YoeB is a bacterial endoribonuclease, the toxin of a toxin–antitoxin pair. The site bound here is a lysine-rich face where an N-terminal strand runs beside a helical patch with exposed hydrophobic side chains.

Target sequence: MGYKLKFSKYALKDAKRLEECGLDKKAKEILKILKENPYQNPPPYEKLKGNLRGKLSRRINIQHRIIYEVLDEEKIVKIYRMWTHYK

The binder is a nanobody, numbered sequentially along its chain, and starts as: QVQLVESGGGLVQAGGSLRLSCAASGSPIFLYEMGWYRQAPGKQREVVATSLVLGSTNYADSVKGRFTISRDNDKNTVDLQMNNLKPEDTADYYCRAEGILIDEEDYVYWGQGTQVTVSS

A model of the two together, with the target as the first chain:
Amino acid sequence: MGYKLKFSKYALKDAKRLEECGLDKKAKEILKILKENPYQNPPPYEKLKGNLRGKLSRRINIQHRIIYEVLDEEKIVKIYRMWTHYK
Amino acid sequence: QVQLVESGGGLVQAGGSLRLSCAASGSPIFLYEMGWYRQAPGKQREVVATSLVLGSTNYADSVKGRFTISRDNDKNTVDLQMNNLKPEDTADYYCRAEGILIDEEDYVYWGQGTQVTVSS
């Protein structure tokens, strides 16, 4: 049992930025969790609200997170972003 | 955009070994499905080995136990170690990268290939 990961074009671009910042290994650890069980706790995840309702978030560090959606019936995890924006 | 360049092909006697290397540029490959494919003259291109995103490796039955695919995400390379080579392994070998996209056709990139000839 496991999930197939699919990426937005923006998430693929985010991967390059994470590698440049030295965060690609932490991101891979989280993506491995998502592939096995996207609901695994610990480590914790957040259910997002508002215009991101239905999506989940896991922190890479204090400033960066992975935003994803789980399609349980299809066994797919959609990875939308692997970055964060501060004003 | 990913660019792939294969190297390491050549002529080798049956029973010998070769190591093919695929150097990727333009994007880090850790989120791409990577693979080695081959095409002998007059035959269809076939999968040899694949390395799934954060997952297992898969091998064609004809190469299991003899070939090993490996990634080096730091060097951005994917290698194919080929041991106990047989004349049947003679082909052009191609590196492939696939970005599995949400609701869009996957990105697919191919290298230009490297020739392997195995003599008896």

Initially, CDR3 hydrogen-bonds to the backbone of target F7, while CDR1 and CDR2 lie mainly against the helices. All structures and binding outcomes here are computed, and none has been measured. Each trial is compared with the parent sequence, the best design up to that point.

## Trial 1: P28S

The P28S form is predicted to grip the target about as tightly as the parent sequence. In CDR1, proline rests against target A15, K16 and E19. Serine keeps K16, gives up A15 and hydrogen-bonds to E19, while binder L54 gains target K35 and binder V53 loses target F7. These exchanges seem to cancel, and proline stays.

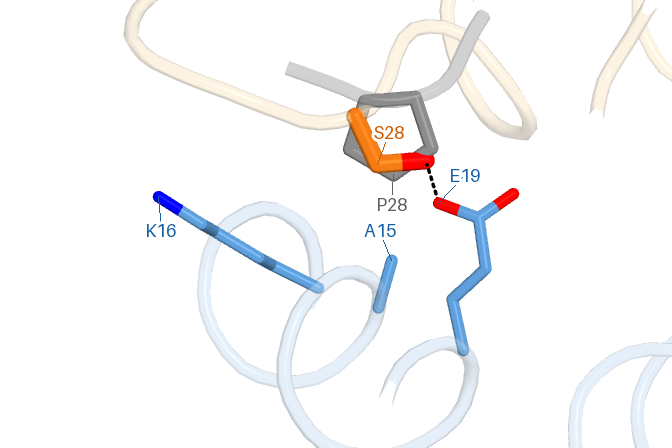
P28S near target A15, K16 and E19, with the old side chain gray, the new one orange and target residues blue. Only one of the repeated predictions is pictured each time, with dashes for its possible hydrogen bonds; only those that persist from model to model count as bonds in the text.

## Trial 2: L54Y

From what the model says, L54Y likely diminishes binding sharply. The CDR2 leucine lies against target K28, L31 and K32, and with tyrosine no reliable pose emerges. A longer, rigid ring with a hydroxyl tip may not fit this spot, so leucine is kept.

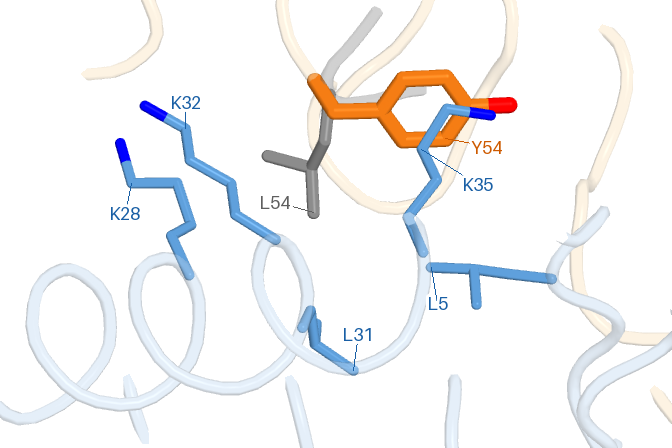
L54Y laid onto the parent pose, near target K28, L31 and K32.

## Trial 3: L31V/L101F/I102R

L31V/L101F/I102R renders the binder far less sticky in the prediction. Binder L31, in CDR1, sits among target F7, L12, A15 and M82. In CDR3, L101 touches target L12, and I102 covers K6, F7, S8, K78 and Y80. The variant cannot be placed confidently and is dropped. Arginine beside lysines is a plausible culprit, but the mutations cannot be separated.

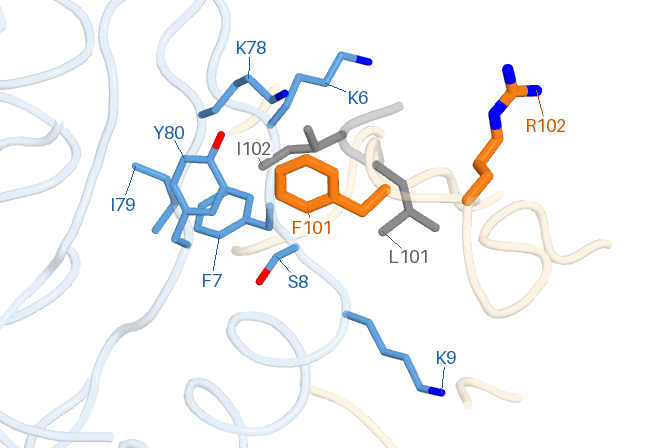
L101F and I102R near target K6, F7, S8, K78 and Y80.

## Trial 4: I100V/I102T/Y107W

The I100V/I102T/Y107W form is modelled as gripping much less tightly. Both CDR3 isoleucines make backbone hydrogen bonds to target F7, and Y107 leans on target L12. Trimming the isoleucines could loosen the packing around those bonds, or tryptophan could crowd L12. No convincing complex forms to tell us which, and the parent sequence stands.

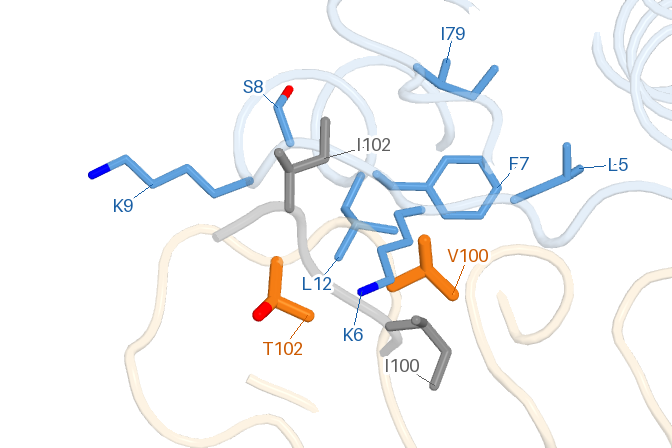
I100V and I102T laid onto the parent pose, near target K6, F7 and S8.

## Trial 5: T50R

According to the model, T50R likely enhances binding. Neither threonine nor arginine at this CDR2 position makes a lasting contact with the target, and the only gain is binder I100 reaching target K4. The contacts do not really explain the result, so any effect is presumably indirect. T50R enters the parent sequence.

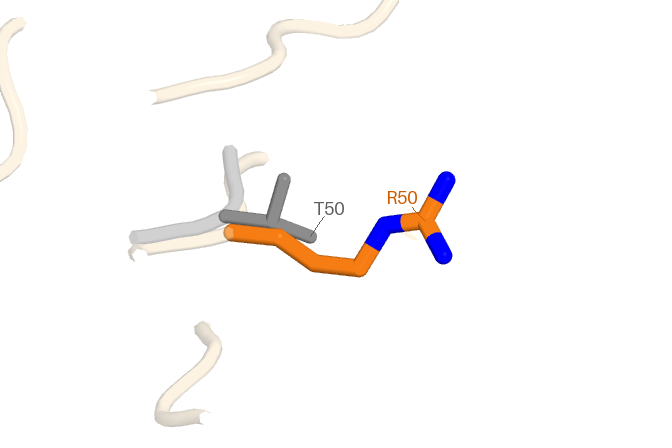
T50R, with no target residue close enough to be drawn.

## Trial 6: G26D

G26D leaves the binder's predicted stickiness about the same. The CDR1 glycine only grazes target K16. Aspartate makes a hydrogen bond to it involving the backbone, but no salt bridge, and binder I100 loses target K4. An extra bond at the rim apparently buys little, and glycine remains.

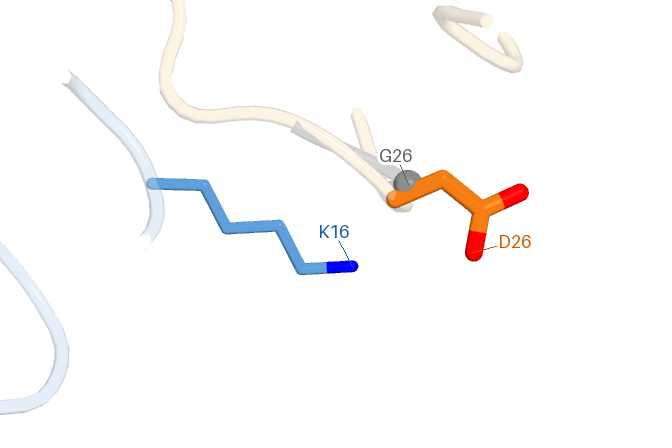
G26D beside target K16.

## Trial 7: P28R/G99M/I102D

The P28R/G99M/I102D form is expected to hold the target far more weakly. Arginine replaces the proline beside target K16, methionine adds bulk where CDR3's G99 skims target L12, and aspartate puts a charge where I102 nestles against F7 and Y80. Any of these could account for the lack of a dependable pose, and none is kept.

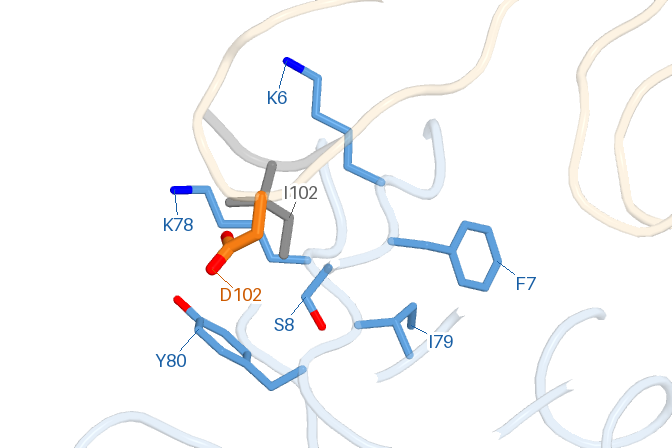
I102D near target K6, F7, K78 and Y80.

## Trial 8: E104R

The model suggests that E104R greatly diminishes binding. Neither side chain at this CDR3 position touches the target consistently, yet binder D103 loses its salt bridge to target K78 and binder I100 loses target K4. Reversing a negative charge near so many lysines probably repels the loop. Glutamate stays.

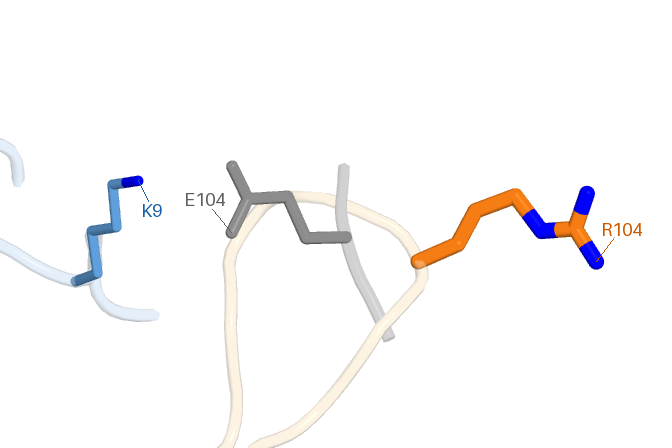
E104R near target K9.

## Trial 9: F30N

F30N makes the modelled binder much less sticky. The CDR1 phenylalanine lies against target A15 and D24, and with asparagine the complex no longer settles into a trustworthy arrangement. A small polar amide is presumably a poor substitute for hydrophobic cover on this helical patch, and the mutation is discarded.

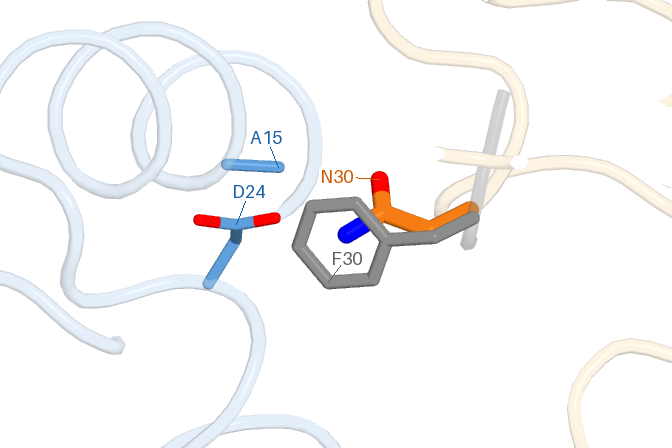
F30N laid onto the parent pose, near target A15 and D24.

## Trial 10: L31F/L101Q/I102R

The L31F/L101Q/I102R form is predicted to grip far less tightly. It enlarges the residue among target F7, L12, A15 and M82, makes L101's contact with target L12 polar, and again brings arginine toward K6 and K78. No clear pose results, and it is set aside. Every variant replacing I102 has fared badly, though always with other mutations alongside.

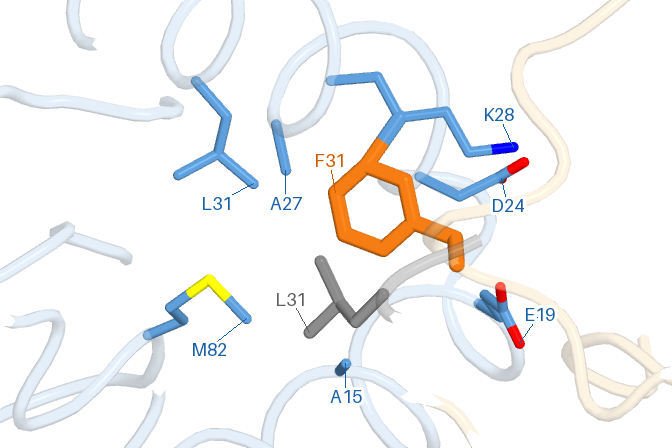
Binder L31F near target A15, E19, D24, L31 and M82.

## Trial 11: L31A

By the model's estimate, L31A likely weakens binding. Where leucine meets target F7, L12, A15 and M82, alanine just brushes L12. Other contacts loosen too: binder F30 leaves target D24, L54 leaves K32, and I100 leaves K4. Leucine seems to fill a hydrophobic hollow that steadies this pose, and it is retained.

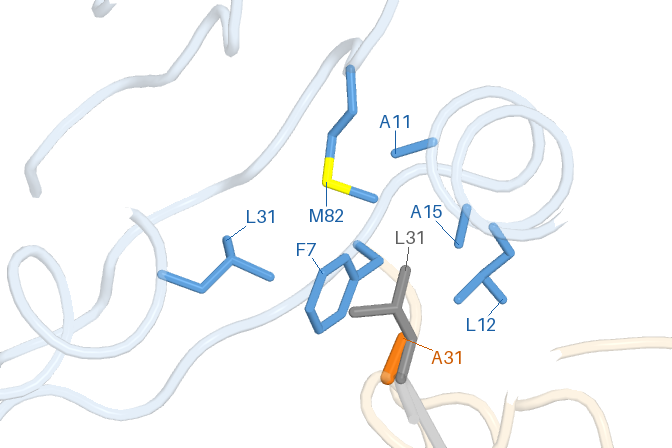
Binder L31A near target F7, L12, A15 and M82.

## Trial 12: I100D

I100D renders the binder far less sticky in the calculation. Isoleucine lies along target K4 and K6 while its backbone bonds to F7. Aspartate might seem a natural partner for lysines, but it yields no credible pose and is dropped. The useful contact is probably with their hydrocarbon stems.

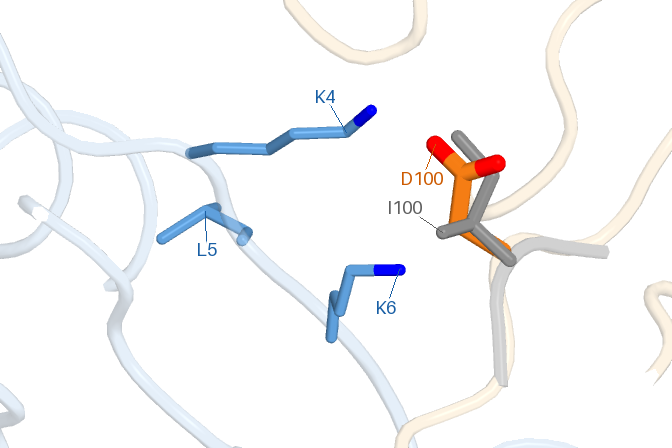
I100D near target K4, L5 and K6.

## Trial 13: I100Y

The I100Y form is expected to grip much more loosely. Tyrosine offers plenty of surface to target K4 and K6, yet the binder again finds no well-defined placement. Taken with I100D, this suggests that shape matters as well as hydrophobicity, with branched isoleucine suiting the strand-like pairing at F7. Isoleucine stays.

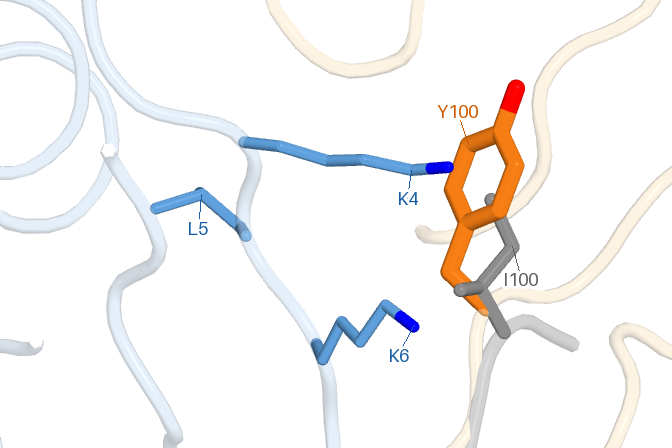
I100Y near target K4, L5 and K6.

## Trial 14: S56I

From the modelling, S56I likely strengthens binding. The CDR2 serine has no persistent contact, whereas isoleucine reaches target L31, a natural hydrophobic partner, and the pose shifts. Binder L52 gains target F7, and binder F30 and V53 gain L12, while P28 leaves K16 and E19 and F30 leaves A15. The benefit may come from this resettling as much as from the new contact. S56I is carried forward.

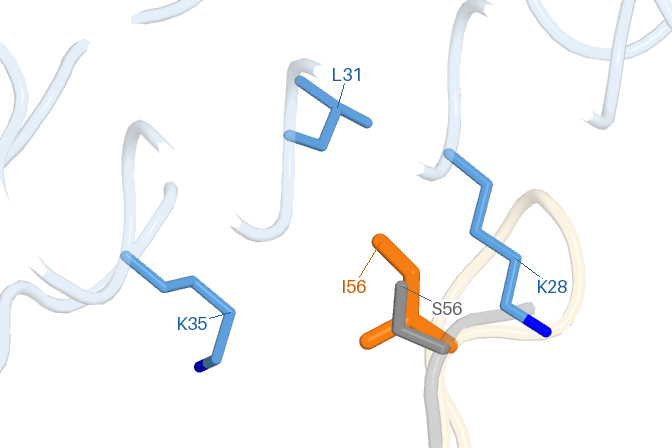
S56I near target K28, L31 and K35, with the old binder laid onto the new pose.

## Trial 15: F30V/L54F/G55S

F30V/L54F/G55S makes the binder stickier in the prediction. In the shifted pose, L54 sits among target A15, E19, D24, A27 and M82. Phenylalanine keeps these and adds L18, K28 and L31, though a backbone hydrogen bond to E19 goes. S55 preserves glycine's backbone bond to target K28, and V30 only skims the L12 that F30 rested on. Binder I56 gains target K28, while V53 loses L12.

A better-filled pocket is an attractive explanation, but no variant isolates L54F. The earlier L54Y differed in both its hydroxyl and its parent's pose, so it does not rule out a ring here. All three mutations join the parent sequence.

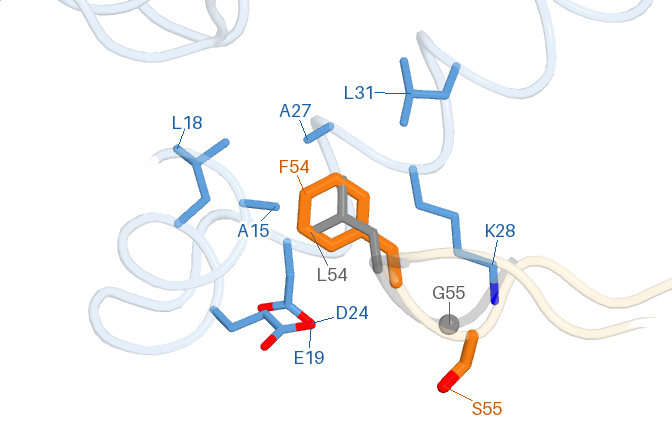
L54F and G55S near target A15, L18, E19, D24, A27, K28 and L31.

## Trial 16: F54R

The F54R form is computed to grip far less tightly, with no reliable pose. Although target E19 and D24 could pair with arginine, the pocket is lined by A15, L18, A27, L31 and M82. Burying a charge there probably costs more than the acidic rim can repay, so phenylalanine is kept.

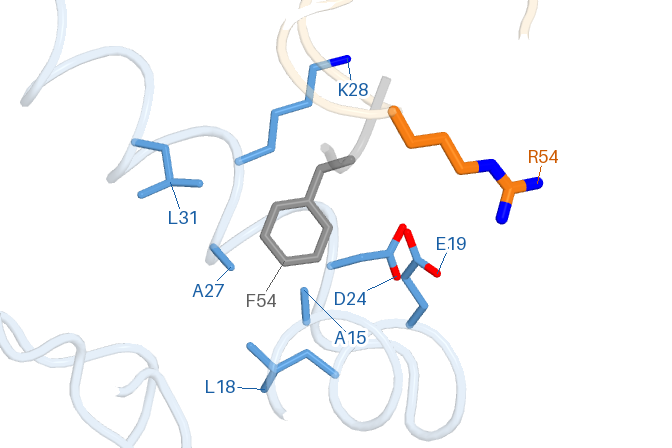
F54R laid onto the parent pose, near target A15, L18, E19, D24 and L31.

## Trial 17: R50T

As far as the model can tell, R50T likely has no real effect on binding. Neither residue holds a contact with the target, and whatever arginine contributed earlier seems dispensable in this background. The parent sequence keeps R50.

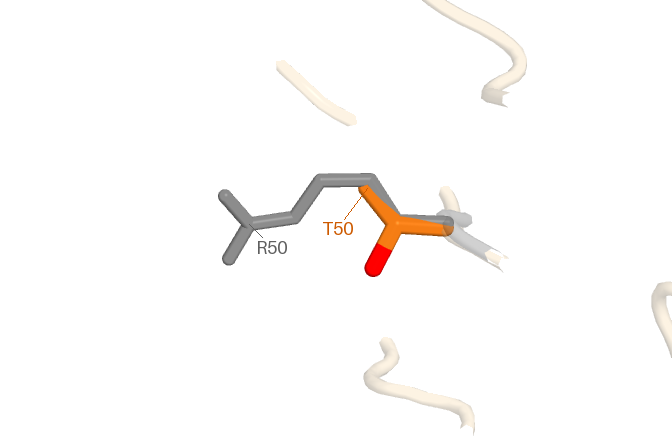
R50T, with no target residue near enough to be drawn.

## What the target wants

The best design carries F30V/T50R/L54F/G55S/S56I. It is predicted to bind far better than the starting nanobody, with a confidently modelled interface.

Final sequence: QVQLVESGGGLVQAGGSLRLSCAASGSPIVLYEMGWYRQAPGKQREVVARSLVFSITNYADSVKGRFTISRDNDKNTVDLQMNNLKPEDTADYYCRAEGILIDEEDYVYWGQGTQVTVSS

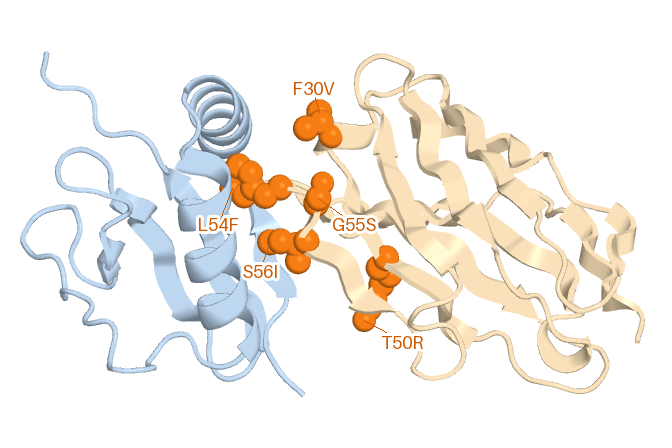
The final complex, with the target pale blue, the binder pale orange and side chains that differ from the start as orange spheres.

The predictions favor two anchors. One is hydrophobic CDR2 packing: phenylalanine at binder position 54 in the helical pocket, isoleucine at 56 against target K28 and L31, and L52 and V53 on target F7. The other is CDR3 hydrogen-bonding to the backbone of target F7, with branched aliphatic side chains at 100 and 102, although only position 100 is tested alone.

Around these anchors, the modelled interface uses acidic residues. Binder E98 forms a salt bridge with target K4, and D106 with K4 and K6, while E104 makes a backbone hydrogen bond to K6. Binder positions 26 and 28 tolerate the mild changes tried, and 50 ultimately takes either threonine or arginine.

The predictions argue against arginine at 54 or 104, against aspartate or tyrosine at 100 and, in the original pose, against tyrosine at 54 or stripping hydrophobic bulk from binder positions 30 and 31. They favor well-fitted nonpolar side chains at the center, with negative charge toward the flanking lysines.